User: A lone phenylalanine sits among leucines and charged residues at the site on my target, an ABM domain-containing protein. What does a minibinder need there?

Target: MVITAIFEAKPGKADQLRKELENGARQSWQEAGVLSYAVHELSDKPGVFMNIEVYRDEDAFKSHLDSPHVKAFLGMLDDLLANPLTVYQARALFAGENPKSSI

Starting binder: SLFLSEEDLKLYKKIFSKLKEAIKSSKTKASFINRLYAVVLYVIASEAGKKLFLELIKDKEFEKKIKKVFKKNGFDPDEYWDILVKAVKKFANQ

The two are predicted to dock like this:
């Protein structure tokens, strides 16, 4: 299960959001059901971040959303985000057919 | 009201509980929307959850119950119901 999430910081909140996204990534890396968790900042839009996240299955994703660290992060978002977060949920196509199709 | 299997009844109770928690924990519209998105994504991660949530947003008894929770927590029940419906449709139909 693939999740793409986009976070746009309020003016003056980019450094705080970046720190909280790093903290979220470090906690997510401890979850056995998280196969990949990568945080990016958009090259042309400082303060806008994009996560590319890969979960083993739907149960792993549900467990991630129920985790204390995700719940705490959600509680910070109205202070940090300019707009509601953007999320796409997807399934991997052609996964494992080539090392470059691997997630 | 909907006739629910034992498994769908468990899922219904979880959906209602998570929405109630999101409403009670939110002080602003923005805070609610972010929490709502997490609830919706949690539920629709399975086909059973997706199917049930799409049925619930059409069910008048579910609408009444959720609007009571919105109103009790100081939110405009019609506005926030519309926000909920839009979020479910947004992610279930993408």
């Amino acid at each position: 299960m693939v999740i793409t999430a986009i976070f746009e910081a309020k003016p003056g909140k980019a450094d705080q959001l970046r720190k909280e996204l790093e903290n979220g990534a470090r906690q997510s890396w401890q979850e056995a059901g998280v196969l990949s968790y990568a945080v990016h900042e958009l090259s042309d839009k400082p303060g806008v971040f994009m996560n590319i996240e890969v979960y083993r299955d739907e149960d792993a994703f549900k467990s991630h959303l129920d985790s204390p660290h995700v719940k705490a992060f959600l509680g910070m978002l109205d202070d940090l985000l300019a707009n509601p977060l953007t999320v796409y949920q997807a399934r991997a196509l052609f996964a494992g057919e080539n090392p470059k199709s691997s997630i | 009201s909907l006739f629910l299997s034992e498994e769908d009844l468990k899922l219904y109770k979880k959906i209602f509980s998570k929405l109630k928690e999101a409403i009670k924990s939110s002080k602003t519209k923005a805070s609610f929307i972010n929490r709502l998105y997490a609830v919706v994504l949690y539920v629709i991660a399975s086909e059973a959850g997706k199917k049930l949530f799409l049925e619930l947003i059409k069910d008048k008894e579910f609408e009444k119950k959720i609007k009571k929770v919105f109103k009790k927590n100081g939110f405009d029940p019609d506005e926030y119901w519309d926000i909920l419906v839009k979020a479910v449709k947004k992610f279930a139909n993408q």

Model: The structures and binding effects here are computed rather than measured, and could be mistaken. The binder's second helix lies across the site, with its L41 against that phenylalanine, target F61. Each mutant is compared with the reference, meaning the best binder so far.

User: Does I44K leave binding unchanged?

Model: No, predicted binding drops sharply. Binder I44, on helix 2, only grazes target Q89, and with lysine there the binder cannot be placed reliably. The long, charged side chain may be hard to accommodate, but the contacts don't explain the loss.

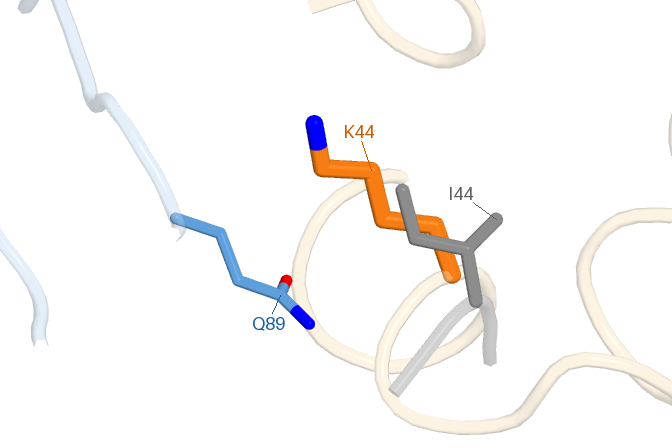
I44K is shown near target Q89, with the old side chain gray, the new one orange and target residues blue. Dashes in these pictures mark polar contacts in a single prediction; some don't hold up in repeat predictions, and the text doesn't count them.

User: L41Y: keep or toss, binding-wise?

Model: Toss; modelled binding is far worse. The leucine rests against target F61 and V87. Tyrosine trades F61 for target L85 and makes backbone-involving hydrogen bonds with V87 and Q89, while binder F91 loses its contact with V87. The larger ring probably disrupts a close hydrophobic fit.

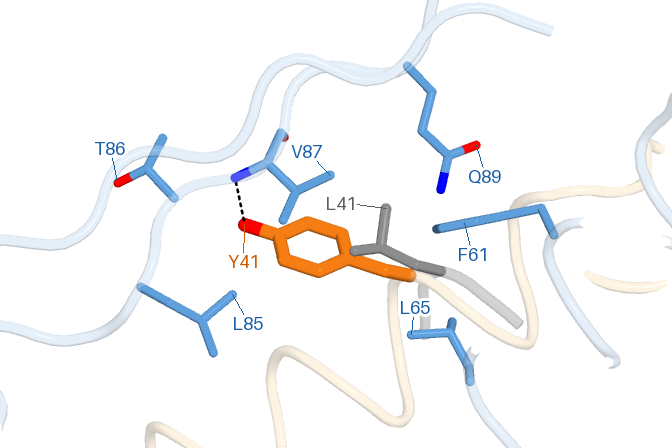
L41Y is shown with target F61, L85, V87 and Q89.

User: Would F91L hurt how this binder sticks to the target?

Model: Yes, it's predicted to hurt. From helix 5, binder F91 presses against target V87, which leucine scarcely reaches. The ring seems to supply the reach needed to cover that valine.

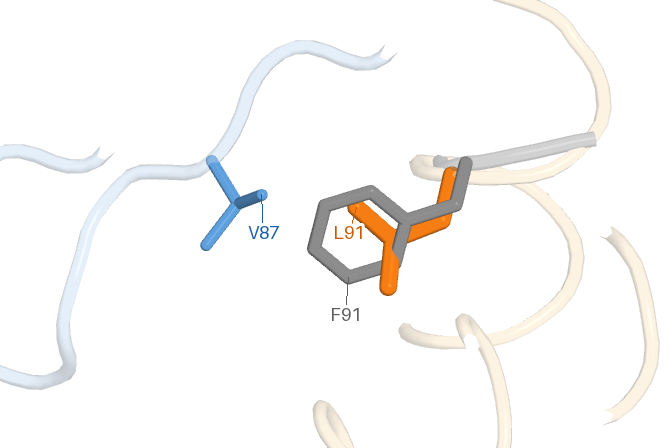
F91L is shown beside target V87.

User: What happens to binding in the Y42W mutant?

Model: It is expected to go up, and this becomes the reference. On helix 2, tyrosine lies against target K62, L65 and D66 and hydrogen-bonds to D66. Tryptophan retains that bond and the K62 and L65 packing. Its broader ring plausibly covers their nonpolar parts better while still offering the aspartate a donor.

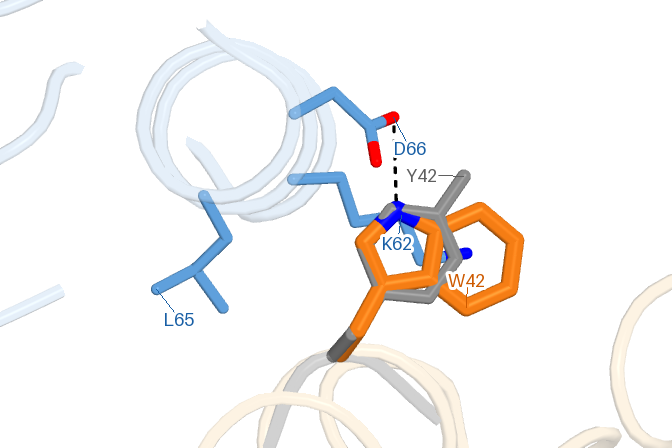
Y42W is shown with target K62, L65 and D66.

User: Could you check whether L84V gives the target a stronger partner than the reference?

Model: No, an equivalent one by prediction, so L84 stays. Neither side chain makes lasting target contact from this helix 5 position, which may be why the swap matters little.

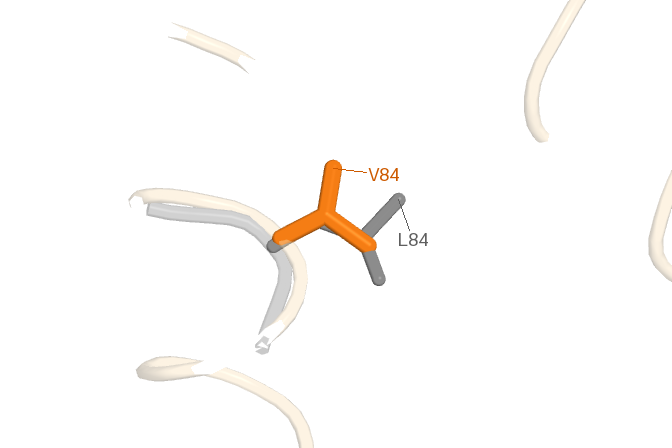
L84V is shown with no target residue close enough to draw.

User: If we swap in R35Y, does the binder hold on any differently?

Model: Yes, it is predicted to hold on better, and the edit joins Y42W in the reference. Arginine on helix 2 just brushes target G75, whereas tyrosine settles on L74 and G75. Glycine has no side chain, so it likely leaves room for a flat ring. Binder A38 also picks up contact with target L74, although binder N34 loses its hydrogen bond to the target's L85 backbone.

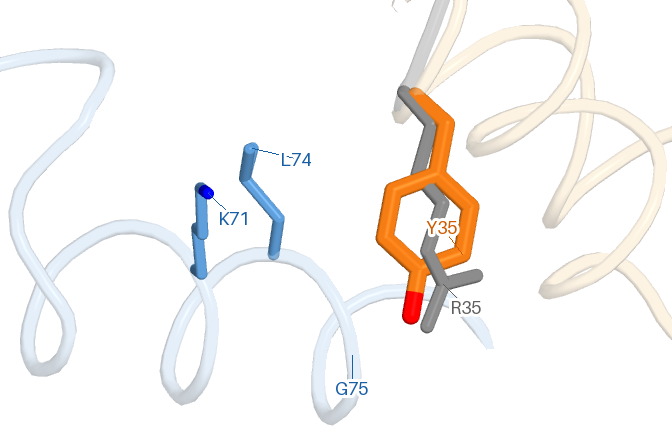
R35Y is shown with target K71, L74 and G75.

User: Do N34L and S46E together leave binding unchanged?

Model: No, computed binding falls steeply. On helix 2, leucine keeps asparagine's contact with target L77 and adds L85. The loop serine only skims target E58 and K62; glutamate forms a salt bridge with K62 but approaches the like-charged D59. Binder Y37 and A38 also come off target P84 and L74, respectively. Repulsion or a shifted helix could be responsible, and neither edit can be blamed alone.

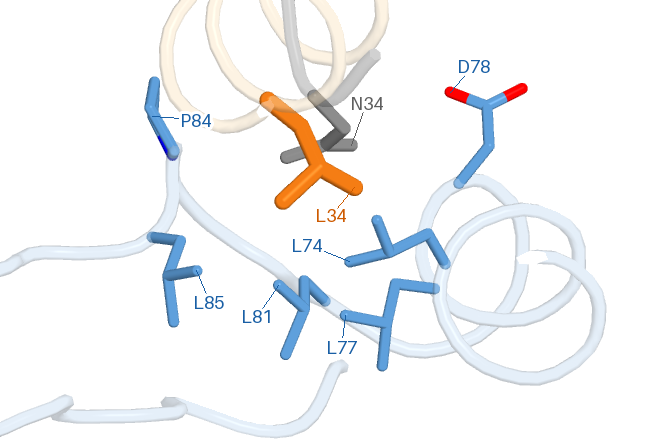
N34L is shown with target residues including L77 and L85.

User: T28S with S46D: keep or toss?

Model: Keep; predicted binding improves, and both loop edits enter the reference. Serine 28 gives up threonine's hydrogen bond to target D78, while aspartate 46 turns a glancing contact into a salt bridge with target K62. That charge pairing is a plausible gain, though no mutant isolates it.

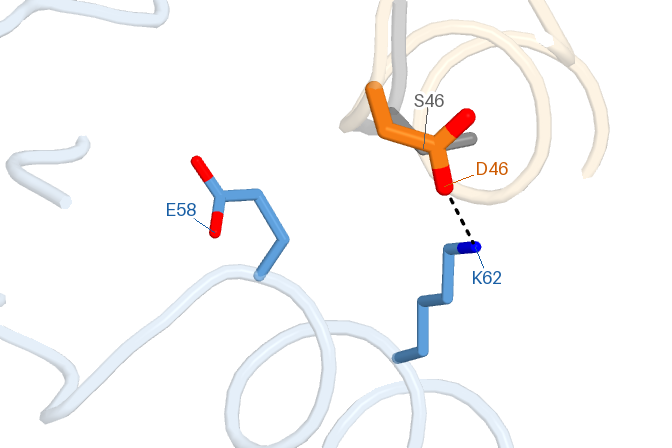
S46D is shown with target E58 and K62.

User: Would I44T hurt binding?

Model: No, no real effect is predicted, and I44 stays. Threonine hydrogen-bonds to target Q89, which isoleucine hardly meets. Such a bond may merely replace one with water.

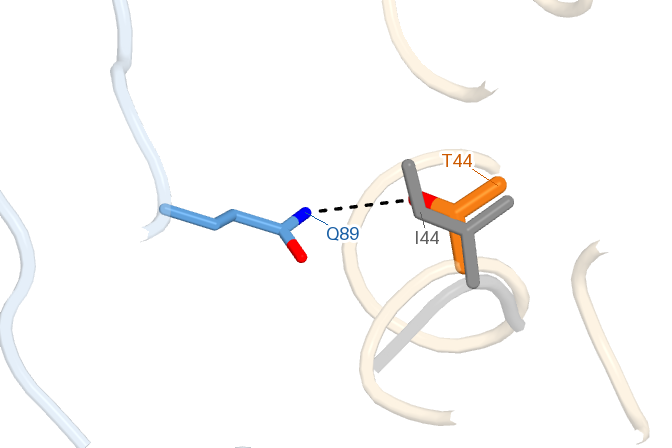
I44T is shown beside target Q89.

User: What happens to binding in the W42K mutant?

Model: It is predicted to plunge. Tryptophan lies on target K62 and L65 and hydrogen-bonds to D66 and the K62 backbone. With lysine, no dependable bound arrangement emerges. Lysine could in principle pair with D66, so the loss suggests that the ring's surface is what counts.

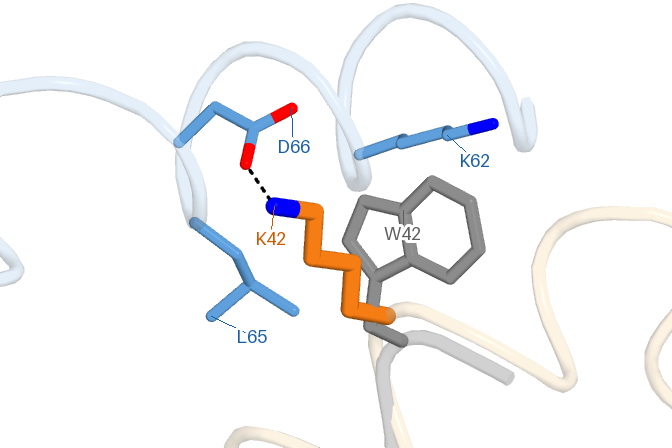
W42K is shown with target K62, L65 and D66.

User: Does Y35A give the target a stronger partner than the reference?

Model: No, a weaker one, as modelled. Alanine loses the tyrosine's contacts with target L74 and G75, and binder A38 slips off L74 too. A methyl group is presumably too small to cover this patch.

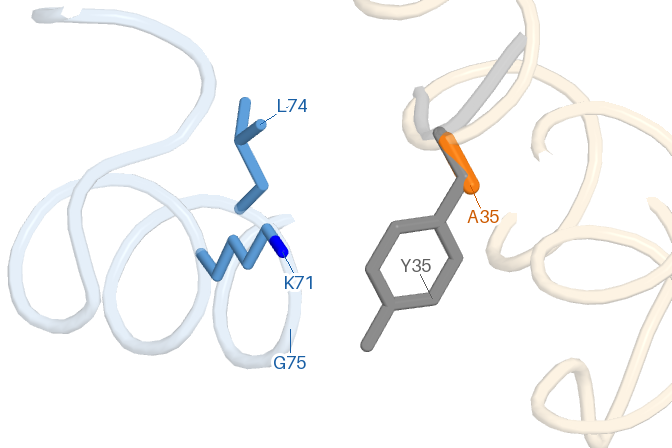
Y35A is shown with target K71, L74 and G75.

User: With I44V, does the binder hold on any differently?

Model: Not really; the predicted hold is the same, and the reference stands. Valine, like isoleucine, only grazes target Q89. Taken with threonine, this suggests that compact, uncharged side chains are interchangeable here.

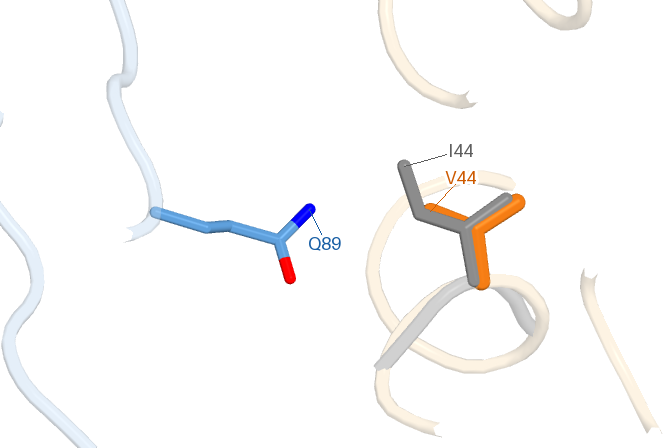
I44V is shown beside target Q89.

User: Does K18Y with Y35Q leave binding unchanged?

Model: No, predicted binding goes down a long way. On helix 1, binder K18's salt bridge with target D66 becomes a tyrosine hydrogen bond, and glutamine 35 loses the ring's contacts with target L74 and G75. Y35A suggests that losing the ring contributes, but each edit's share is unresolved.

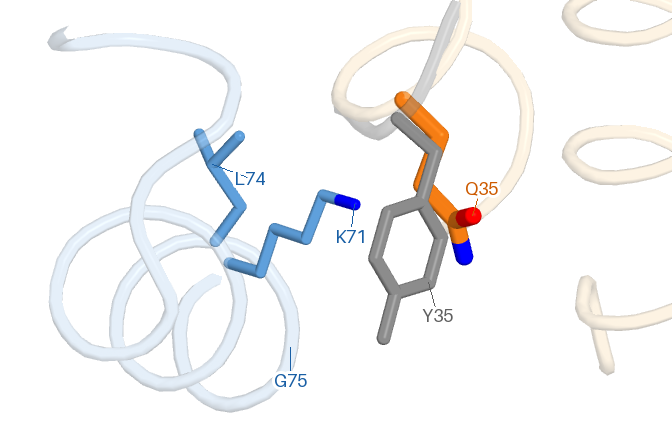
Y35Q is shown with target K71, L74 and G75.

User: S28K: keep or toss?

Model: Either. Computed binding is unaffected, so S28 stays. Serine hardly reaches target D78, whereas lysine forms salt bridges with D78 and D79, and binder S31 gains a hydrogen bond to D78. Shedding water and pinning down a flexible side chain may cancel the benefit.

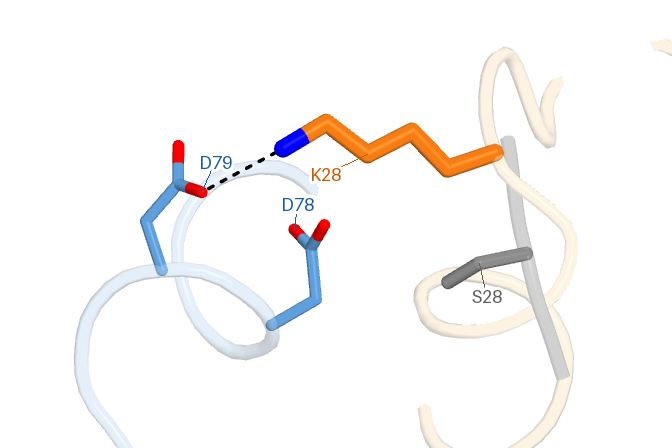
S28K is shown with target D78 and D79.

User: Would E21Q hurt how the binder sticks?

Model: No, little effect is expected, and E21 is retained. This helix 1 glutamate forms a salt bridge with target K71, while glutamine makes no lasting contact. That pairing apparently adds little.

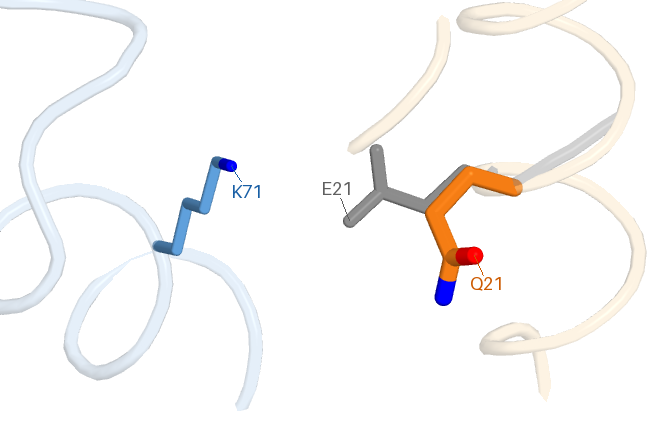
E21Q is shown near target K71.

User: What happens to binding with Y37V and Q94L together?

Model: It is predicted to go down. On helix 2, tyrosine rests on target P84, and valine meets L85 instead. At the binder's tail, glutamine lies against target Y88 and hydrogen-bonds to the V87 backbone, and leucine does neither. Binder S28 gains a hydrogen bond to target D78, seemingly too little to compensate. Either edit could cause the decline.

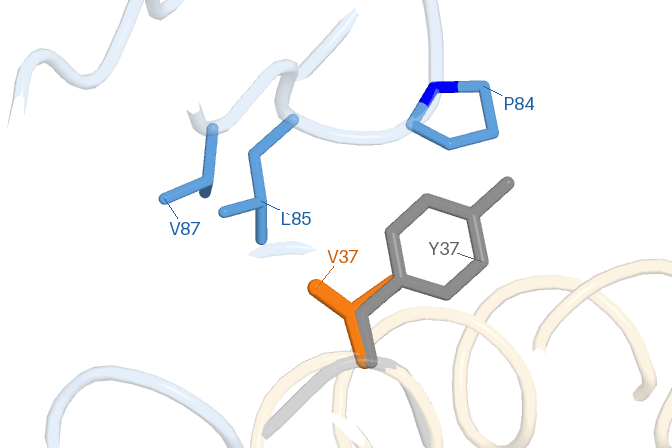
Y37V is shown with target P84, L85 and V87.

User: Which design comes out best, and what does this target want?

Model: The best carries T28S, R35Y, Y42W and S46D. It is predicted to bind far better than the start, with a confidently modelled interface.

Final binder: SLFLSEEDLKLYKKIFSKLKEAIKSSKSKASFINYLYAVVLWVIADEAGKKLFLELIKDKEFEKKIKKVFKKNGFDPDEYWDILVKAVKKFANQ

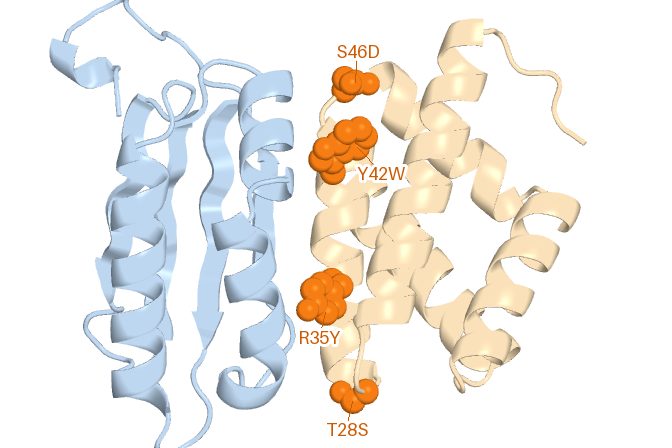
The final complex is shown with the target pale blue, the binder pale orange and side chains that differ from the start as orange spheres.

The predictions favor close packing along binder helix 2: tryptophan at 42 over target K62 and L65 with a hydrogen bond to D66, tyrosine at 35 over target L74 and G75, and leucine at 41 against target F61 and V87. Binder F91 supports this from helix 5.

With less certainty, since the evidence comes from paired edits, they favor binder D46 opposite target K62 and binder K18 opposite target D66, along with keeping the binder's N34, Y37 and Q94.

They disfavor lysine at binder positions 42 and 44, tyrosine at 41, and removing the rings at 35 or 91. Adding polar contacts at 28 or 44, or dropping the one at 21, makes little predicted difference. This target appears to reward well-fitted side chains on its nonpolar patches more reliably than extra hydrogen bonds or salt bridges.